# Mutations in a minibinder against a putative hydrolase

A leucine flanked by aspartate and glutamate places a hydrophobic side chain in an acidic loop of the target, a putative hydrolase from Gammaproteobacteria. The binder is a helical protein of 94 residues. All structures and binding effects described here are computed, not measured.

Target sequence: MFVLDPRLQKDTILIGRFPLCQVLLMNDKRYPWVILVPAHNDVYEYYHLSEEDQGQLMKESAMVSQKMADHFSAKSMNIAALGNVVPQLHQHHICRYADDPAWPGPVWGHSPAVVYESDELEVRVKELQSIFGSHFIADLEAEEDVENNTYW

Starting binder: SEKARVLRRMQIALFYIRRAIRDLDAEDAEKAWKVIESIGLPEEVQGKFAEMYEKVKELFKKAENDPEARKELRKMLQEMKKALREVARKVRAQ

Folding the sequences together gives this model.
């Protein structure tokens, strides 16, 4: 059974999944910010994934990036995996703007997150669940098995 | 849809419960309860969560200086989490 790292769970909400990845929303309303976590245990680096899964991760990342950039009118997408604190492989996808708080620097280390209120969180989750296309399953329960595992 | 709205609110409540368990944080527990309250669950089900939350509030008052109260608090929050997941499973099955 796949286990999401508790440190990721603290500051994110599961909004659904693709065939390979669980999809998390970061609780920082200053940026539209989604994290993909390949749903395999003991994956810390990209090379721990099979070549097929590496390809699928890139496809899911590209899909998320395109849908977010289009919907949120991002100037740029920032994509990164930072494994020093949470070793479980998790890839960030962050919409960036010329007037965002950290521009032109990375968001990490700039300033404290501004958390969503619960009603704002509901709106953002619904919004994201609507844009990721037919391969996305809006499953709000991380530990349940899902029948839709078709890679594209 | 109404089903999708209910499930979203359940996941948001679960998010706050998980945070409350990890840090034993009363503010997160209160946020979880407010979200649960907003779902519009049947009166019997809502009442059970309300009873759990009242006990959680009492335990938070004790937990600062009482290791046994902290243990019971974590157990009660886990019970709330489990109960909410069970309700979500039933909603999905409808």
């Amino acid at each position: 059974m796949f286990v999401l790292d508790p440190r990721l769970q603290k500051d994110t909400i599961l909004i659904g999944r693709f065939p390979l990845c669980q999809v998390l929303l970061m609780n920082d309303k200053r940026y539209p910010w989604v994290i993909l976590v390949p749903a395999h245990n003991d994956v810390y680096e990209y090379y721990h994934l099979s070549e097929e899964d590496q390809g699928q991760l890139m496809k899911e990342s590209a899909m998320v990036s395109q849908k977010m950039a289009d919907h949120f009118s991002a100037k740029s997408m920032n994509i990164a995996a930072l494994g020093n604190v949470v070793p479980q492989l998790h890839q960030h996808h962050i919409c960036r703007y010329a007037d965002d708080p950290a521009w032109p620097g990375p968001v990490w280390g700039h300033s404290p997150a501004v958390v969503y209120e619960s009603d704002e969180l509901e709106v953002r989750v619904k919004e994201l669940q609507s844009i990721f296309g037919s391969h996305f399953i809006a499953d709000l329960e991380a530990e349940e098995d899902v029948e839709n595992n078709t890679y594209w | 849809s109404e089903k999708a709205r209910v499930l979203r609110r359940m996941q948001i409540a679960l998010f706050y419960i998980r945070r409350a368990i990890r840090d034993l944080d009363a503010e997160d527990a209160e946020k979880a309860w407010k979200v649960i309250e907003s779902i519009g669950l049947p009166e019997e089900v809502q009442g059970k969560f309300a009873e759990m939350y009242e006990k959680v509030k009492e335990l938070f008052k004790k937990a600062e200086n009482d290791p046994e109260a902290r243990k019971e608090l974590r157990k009660m929050l886990q019970e709330m989490k489990k109960a909410l997941r069970e309700v979500a499973r039933k909603v999905r099955a409808q």

The starting binder has no reliably modelled position on the target, so its contacts are unknown.

## The binder's helical surfaces

The first mutant, R8Y+R22L+R89N, replaces arginines in helices 1 and 4. Predicted affinity is essentially unchanged and the placement stays uncertain. The starting binder remains the running best.

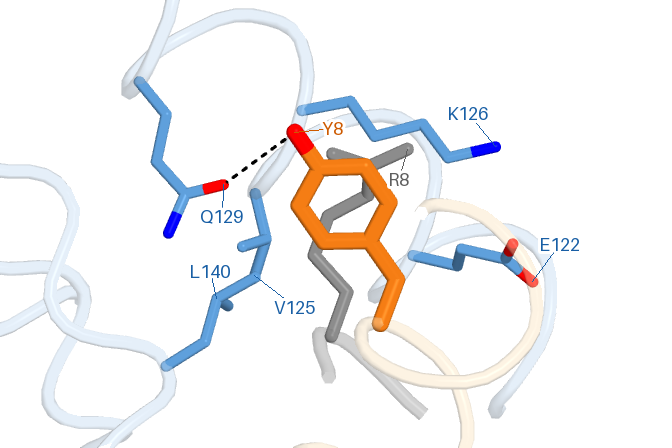
R8Y is shown near target Glu122, Val125, Lys126, Gln129 and Leu140, with the old side chain gray, the new one orange and target residues blue. Each close-up shows one of several predicted models, with close polar atoms joined by dashes; the text goes by what most predictions agree on, which may be fewer bonds.

I12V+R18N+R85L shortens a hydrophobic side chain in helix 1 and removes positive charge from helices 1 and 4. It scores below the running best, with no dependable contacts to explain why.

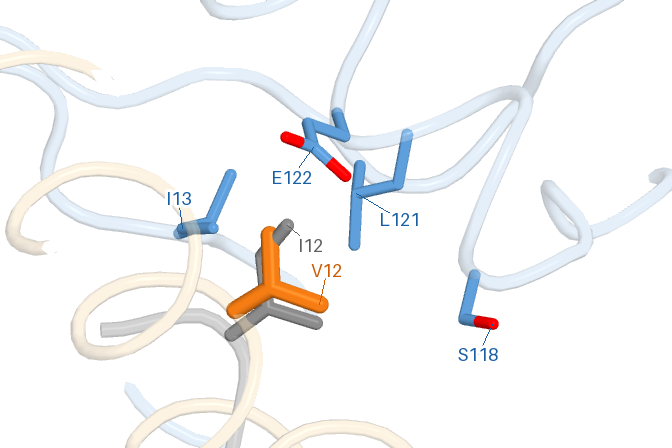
I12V is shown with target Ile13, Ser118, Leu121 and Glu122.

L7D puts a carboxylate in place of a helix 1 leucine. Predicted affinity falls. The binding geometry is unresolved, but aspartate forms helices poorly and may destabilize this one.

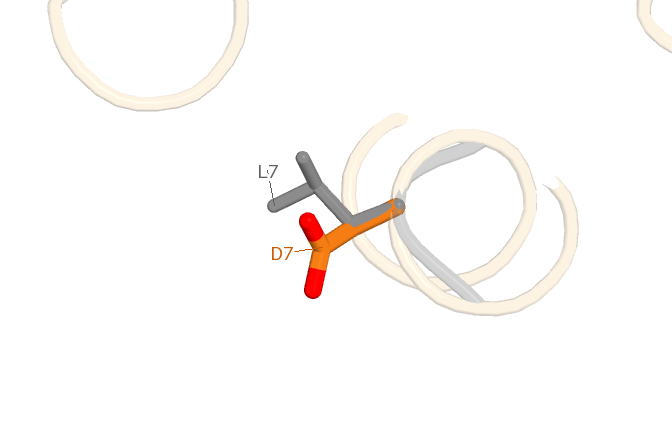
L7D is shown with the old binder overlaid on the new pose and no target residue near enough to draw.

R8E reverses the charge at the next position. The predicted effect is negative, and the complex is too uncertain to supply a reason.

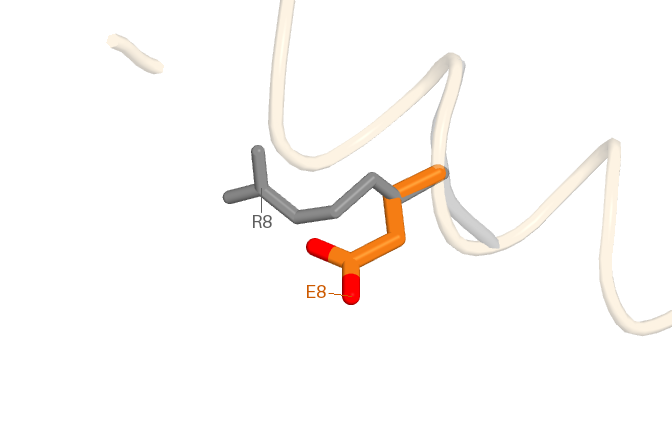
R8E is shown with the old binder overlaid on the new pose and no target residue within drawing range.

R8L+R9N+Y16H replaces adjacent arginines and a tyrosine in helix 1. This mutant scores below the running best. It also lacks a clear placement, and the loss cannot be traced to one mutation.

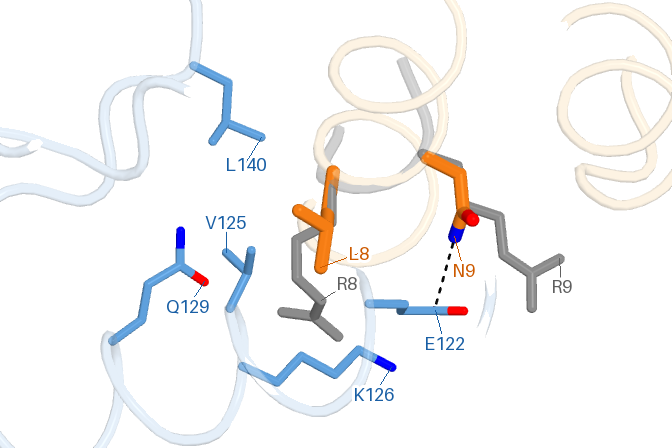
R8L+R9N is shown with target Glu122, Val125, Lys126, Gln129 and Leu140.

Q11F+F15I+R18Q moves an aromatic ring one turn along helix 1 and removes a charge. Predicted affinity falls, for reasons the uncertain model leaves open.

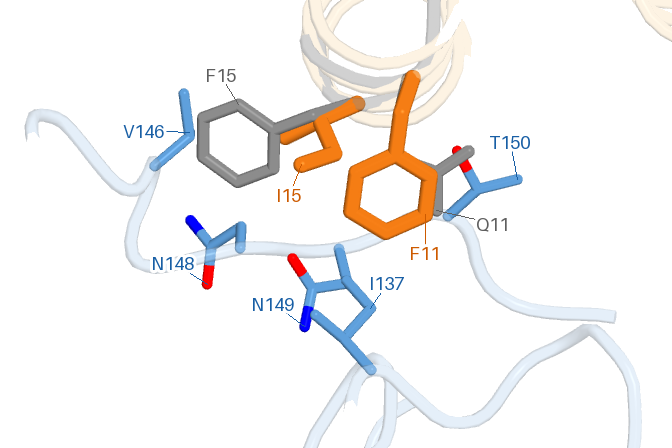
Q11F+F15I is shown near target Ile137, Val146 and Asn148, with the old binder overlaid on the new pose.

R5Q+R8K+V35I combines a lost charge with conservative exchanges in helices 1 and 2. The predicted effect is negative, again without interpretable contacts.

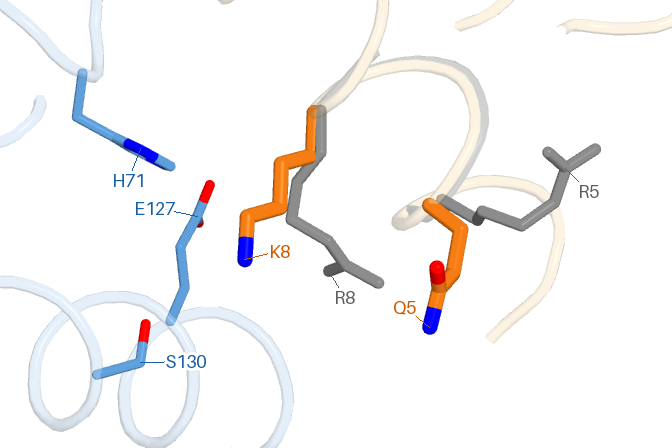
R5Q+R8K is shown near target His71, Glu127 and Ser130, with the old binder overlaid on the new pose.

R89Q exchanges a helix 4 arginine for a neutral amide. It scores about level with the starting binder and is likewise unplaced. No mutation so far is carried forward.

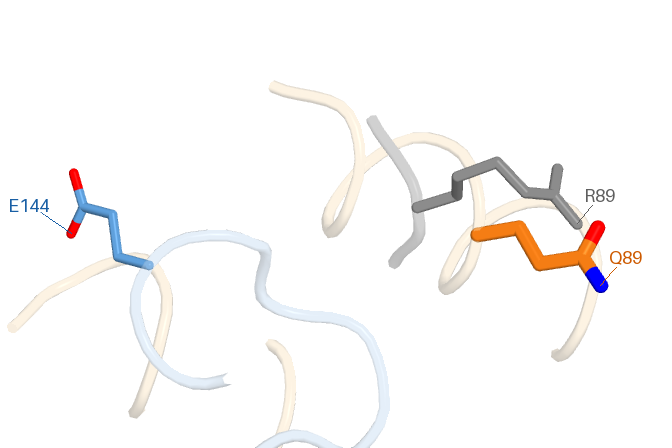
R89Q is shown with target Glu144.

## The target's N-terminal helix

R22Y replaces a helix 1 arginine, whose partners are unknown, with tyrosine. Predicted affinity rises sharply, and the mutant becomes the running best. The binder now has a defined placement, with its Tyr22 lying against target Arg7 and Lys10. The ring probably covers the hydrocarbon stems of these basic side chains, which could repel an arginine. Removing the charge may not suffice: leucine here brings no comparable gain, although it is tested only alongside other mutations.

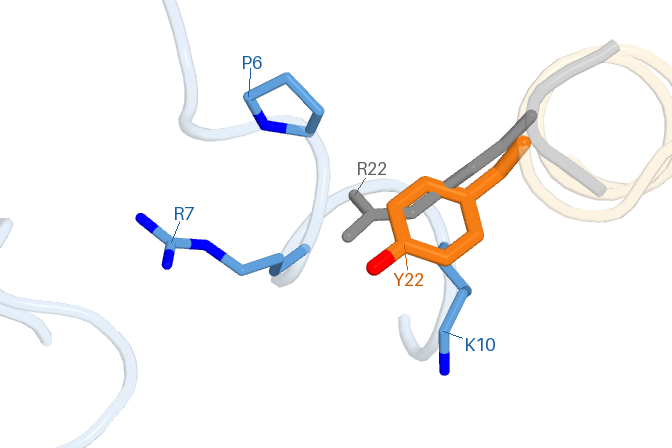
R22Y is shown with target Pro6, Arg7 and Lys10.

## The target's acidic loop and the helix before it

Y16F+R85N+R89A removes polar groups from helices 1 and 4. In the running best, binder Tyr16 touches target Ser118 and Leu121 and hydrogen-bonds to the Ser118 backbone. Binder Arg85 forms salt bridges with target Glu141 and Glu143, and binder Arg89 with target Glu144. The predicted effect is negative, and the mutant is set aside.

The new Phe16 keeps the packing but not the hydrogen bond, while Asn85 and Ala89 make no lasting contact with the target. Binder Gln11 also loses a hydrogen bond to the target Asp139 backbone, although binder Arg8 gains one to target Gln129. Lost charge pairing is a plausible cause, but it cannot be separated from the missing hydroxyl.

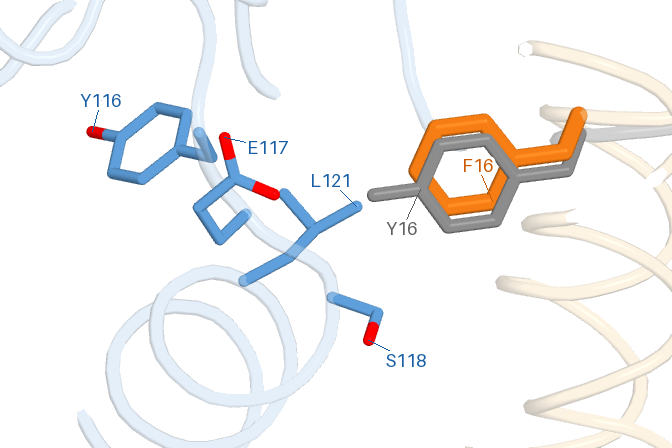
Y16F is shown with target Tyr116, Glu117, Ser118 and Leu121.

L14N alters a helix 1 leucine that only grazes target Leu140 and Glu141. Predicted affinity hardly moves, so leucine stays. The asparagine rests against target Leu140, while the salt bridge from binder Arg89 to target Glu144 disappears. These changes may offset each other.

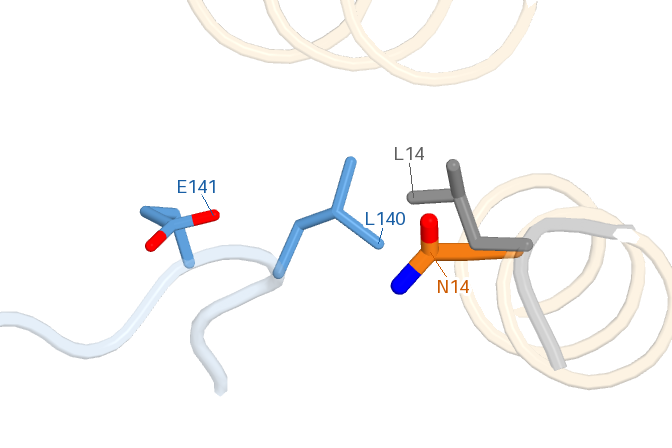
L14N is shown with target Leu140 and Glu141.

R8I+Q11L+R18N changes the contact face of helix 1. Binder Arg8 lies against target Val125, Lys126 and Gln129, close to the lysine's positive charge. Binder Gln11 touches target Leu140 and hydrogen-bonds to Gln129 and the Asp139 backbone. Binder Arg18 hydrogen-bonds to target Gln9 and pairs with Glu141. The mutant scores above the running best, and all three mutations join R22Y.

The new Ile8 contacts target Glu122, Val125 and Lys126. Binder Leu11 and Asn18 retain packing with target Leu140 and Gln9, respectively, without the former polar bonds. Elsewhere, binder Arg92 reaches target Asp139 and hydrogen-bonds to the Ala138 backbone, and the charge of binder Arg19 no longer crowds target Lys10. Reduced repulsion and better hydrophobic matching probably outweigh the lost bonds, though no single mutation can take the credit.

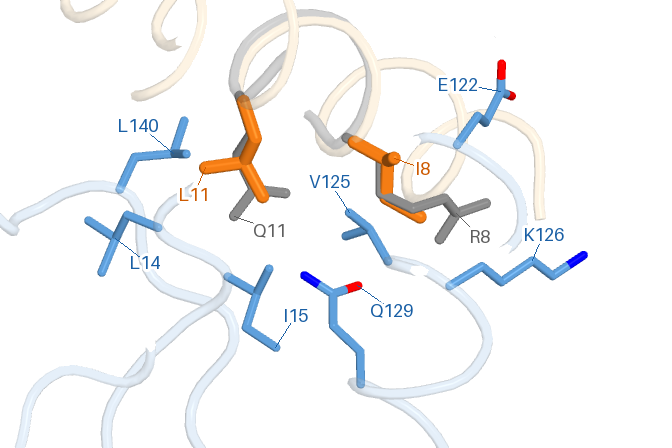
R8I+Q11L is shown with target residues including Glu122, Val125, Lys126, Gln129 and Leu140.

I12L+R89G+R92I spans helices 1 and 4. Binder Ile12 sits against target Leu121 and Glu122, binder Arg89 now pairs with target Glu141, and binder Arg92 engages target Ala138 and Asp139. Predicted affinity falls, leaving the running best in place.

Binder Leu12 keeps the same partners, but Gly89 loses touch with the target, and Ile92 meets target Asp139 without the bond to Ala138. The lost polar interactions are a likely cause, and glycine may also loosen helix 4.

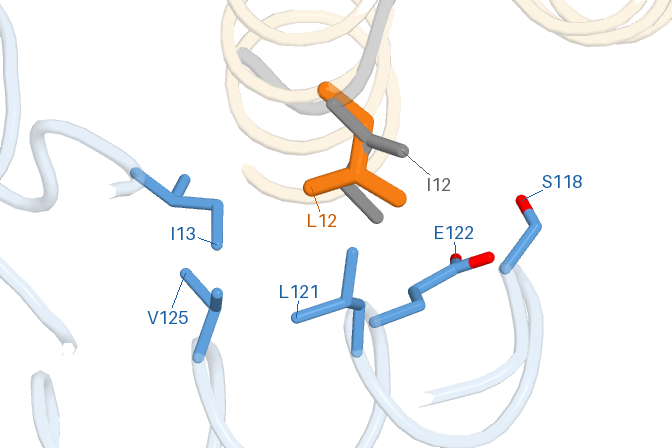
I12L is shown with target Ile13, Ser118, Leu121, Glu122 and Val125.

## The surface around target Ser118 and Leu121

V35L enlarges a helix 2 residue in marginal contact with target Ser118. The predicted effect is neutral, and valine is retained. Leucine makes equally faint contact, suggesting that this position is peripheral.

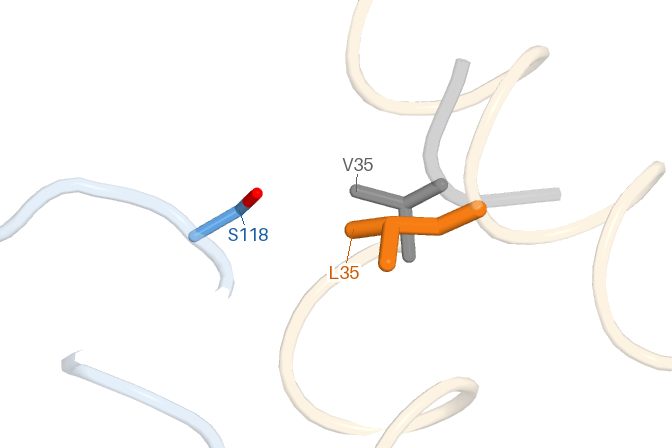
V35L is shown with target Ser118.

F15Y adds a hydroxyl to a helix 1 ring nestled among target Asp11, Thr12, Ile13, Asn27 and Leu121. The mutant scores about level with the running best and is not adopted. Tyrosine keeps those neighbors, reaches target Lys10 and hydrogen-bonds to Asn27, while binder Arg92 loses its bond to the target Ala138 backbone. That loss, or the cost of stripping water from the hydroxyl, may cancel the gain.

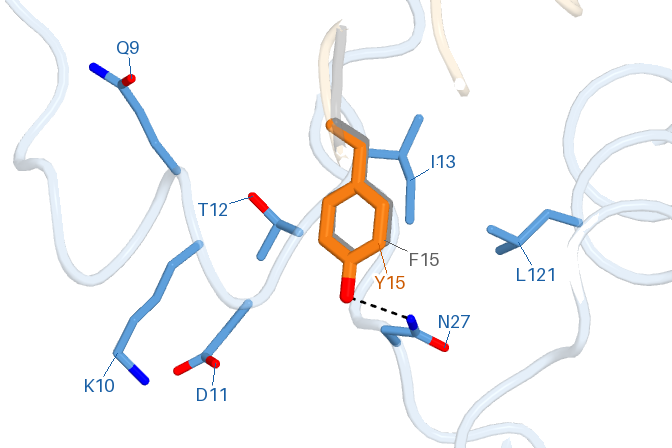
F15Y is shown with target Gln9, Lys10, Asp11, Thr12, Ile13, Asn27 and Leu121.

## The whole interface

The best design, R8I+Q11L+R18N+R22Y, scores far above the starting binder and has a confidently predicted interface.

Final binder: SEKARVLIRMLIALFYINRAIYDLDAEDAEKAWKVIESIGLPEEVQGKFAEMYEKVKELFKKAENDPEARKELRKMLQEMKKALREVARKVRAQ

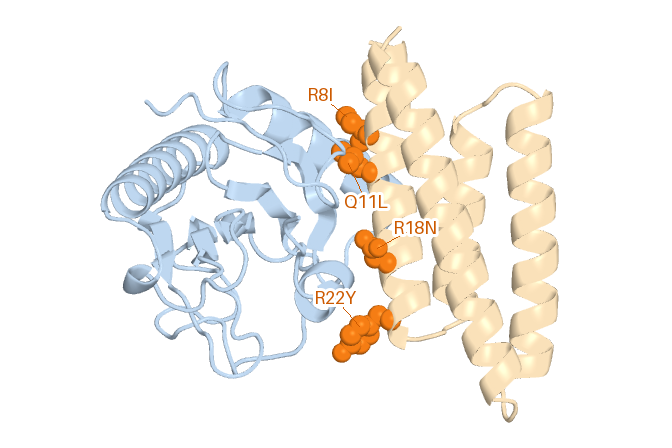
The final complex is shown with the target pale blue, the binder pale orange and the R8I+Q11L+R18N+R22Y side chains as orange spheres.

The predictions favor a binder whose helix 1 presents aromatic and aliphatic side chains. The clearest preference is for tyrosine at position 22, against target Pro6, Arg7 and Lys10. Position 15 accommodates phenylalanine or tyrosine beside target Ile13 and Leu121. Aliphatic residues at positions 8 and 11, facing target Val125 and Leu140, are favored as a set with a neutral amide at 18. Binder Ile12, Leu14 and Tyr16 extend the packing, while binder Arg9 and Arg19 pair with target Glu122 and Asp11, respectively.

On helix 4, the predictions favor arginines at positions 85, 89 and 92, which meet the target's acidic loop through backbone hydrogen bonds or charge pairing. This evidence comes from combined mutations, and R89Q alone is neutral before the binder has a defined placement. The models argue against stripping these arginines from a docked binder, against aspartate at binder position 7 or glutamate at 8, and probably against positive charges crowding target Arg7, Lys10 or Lys126.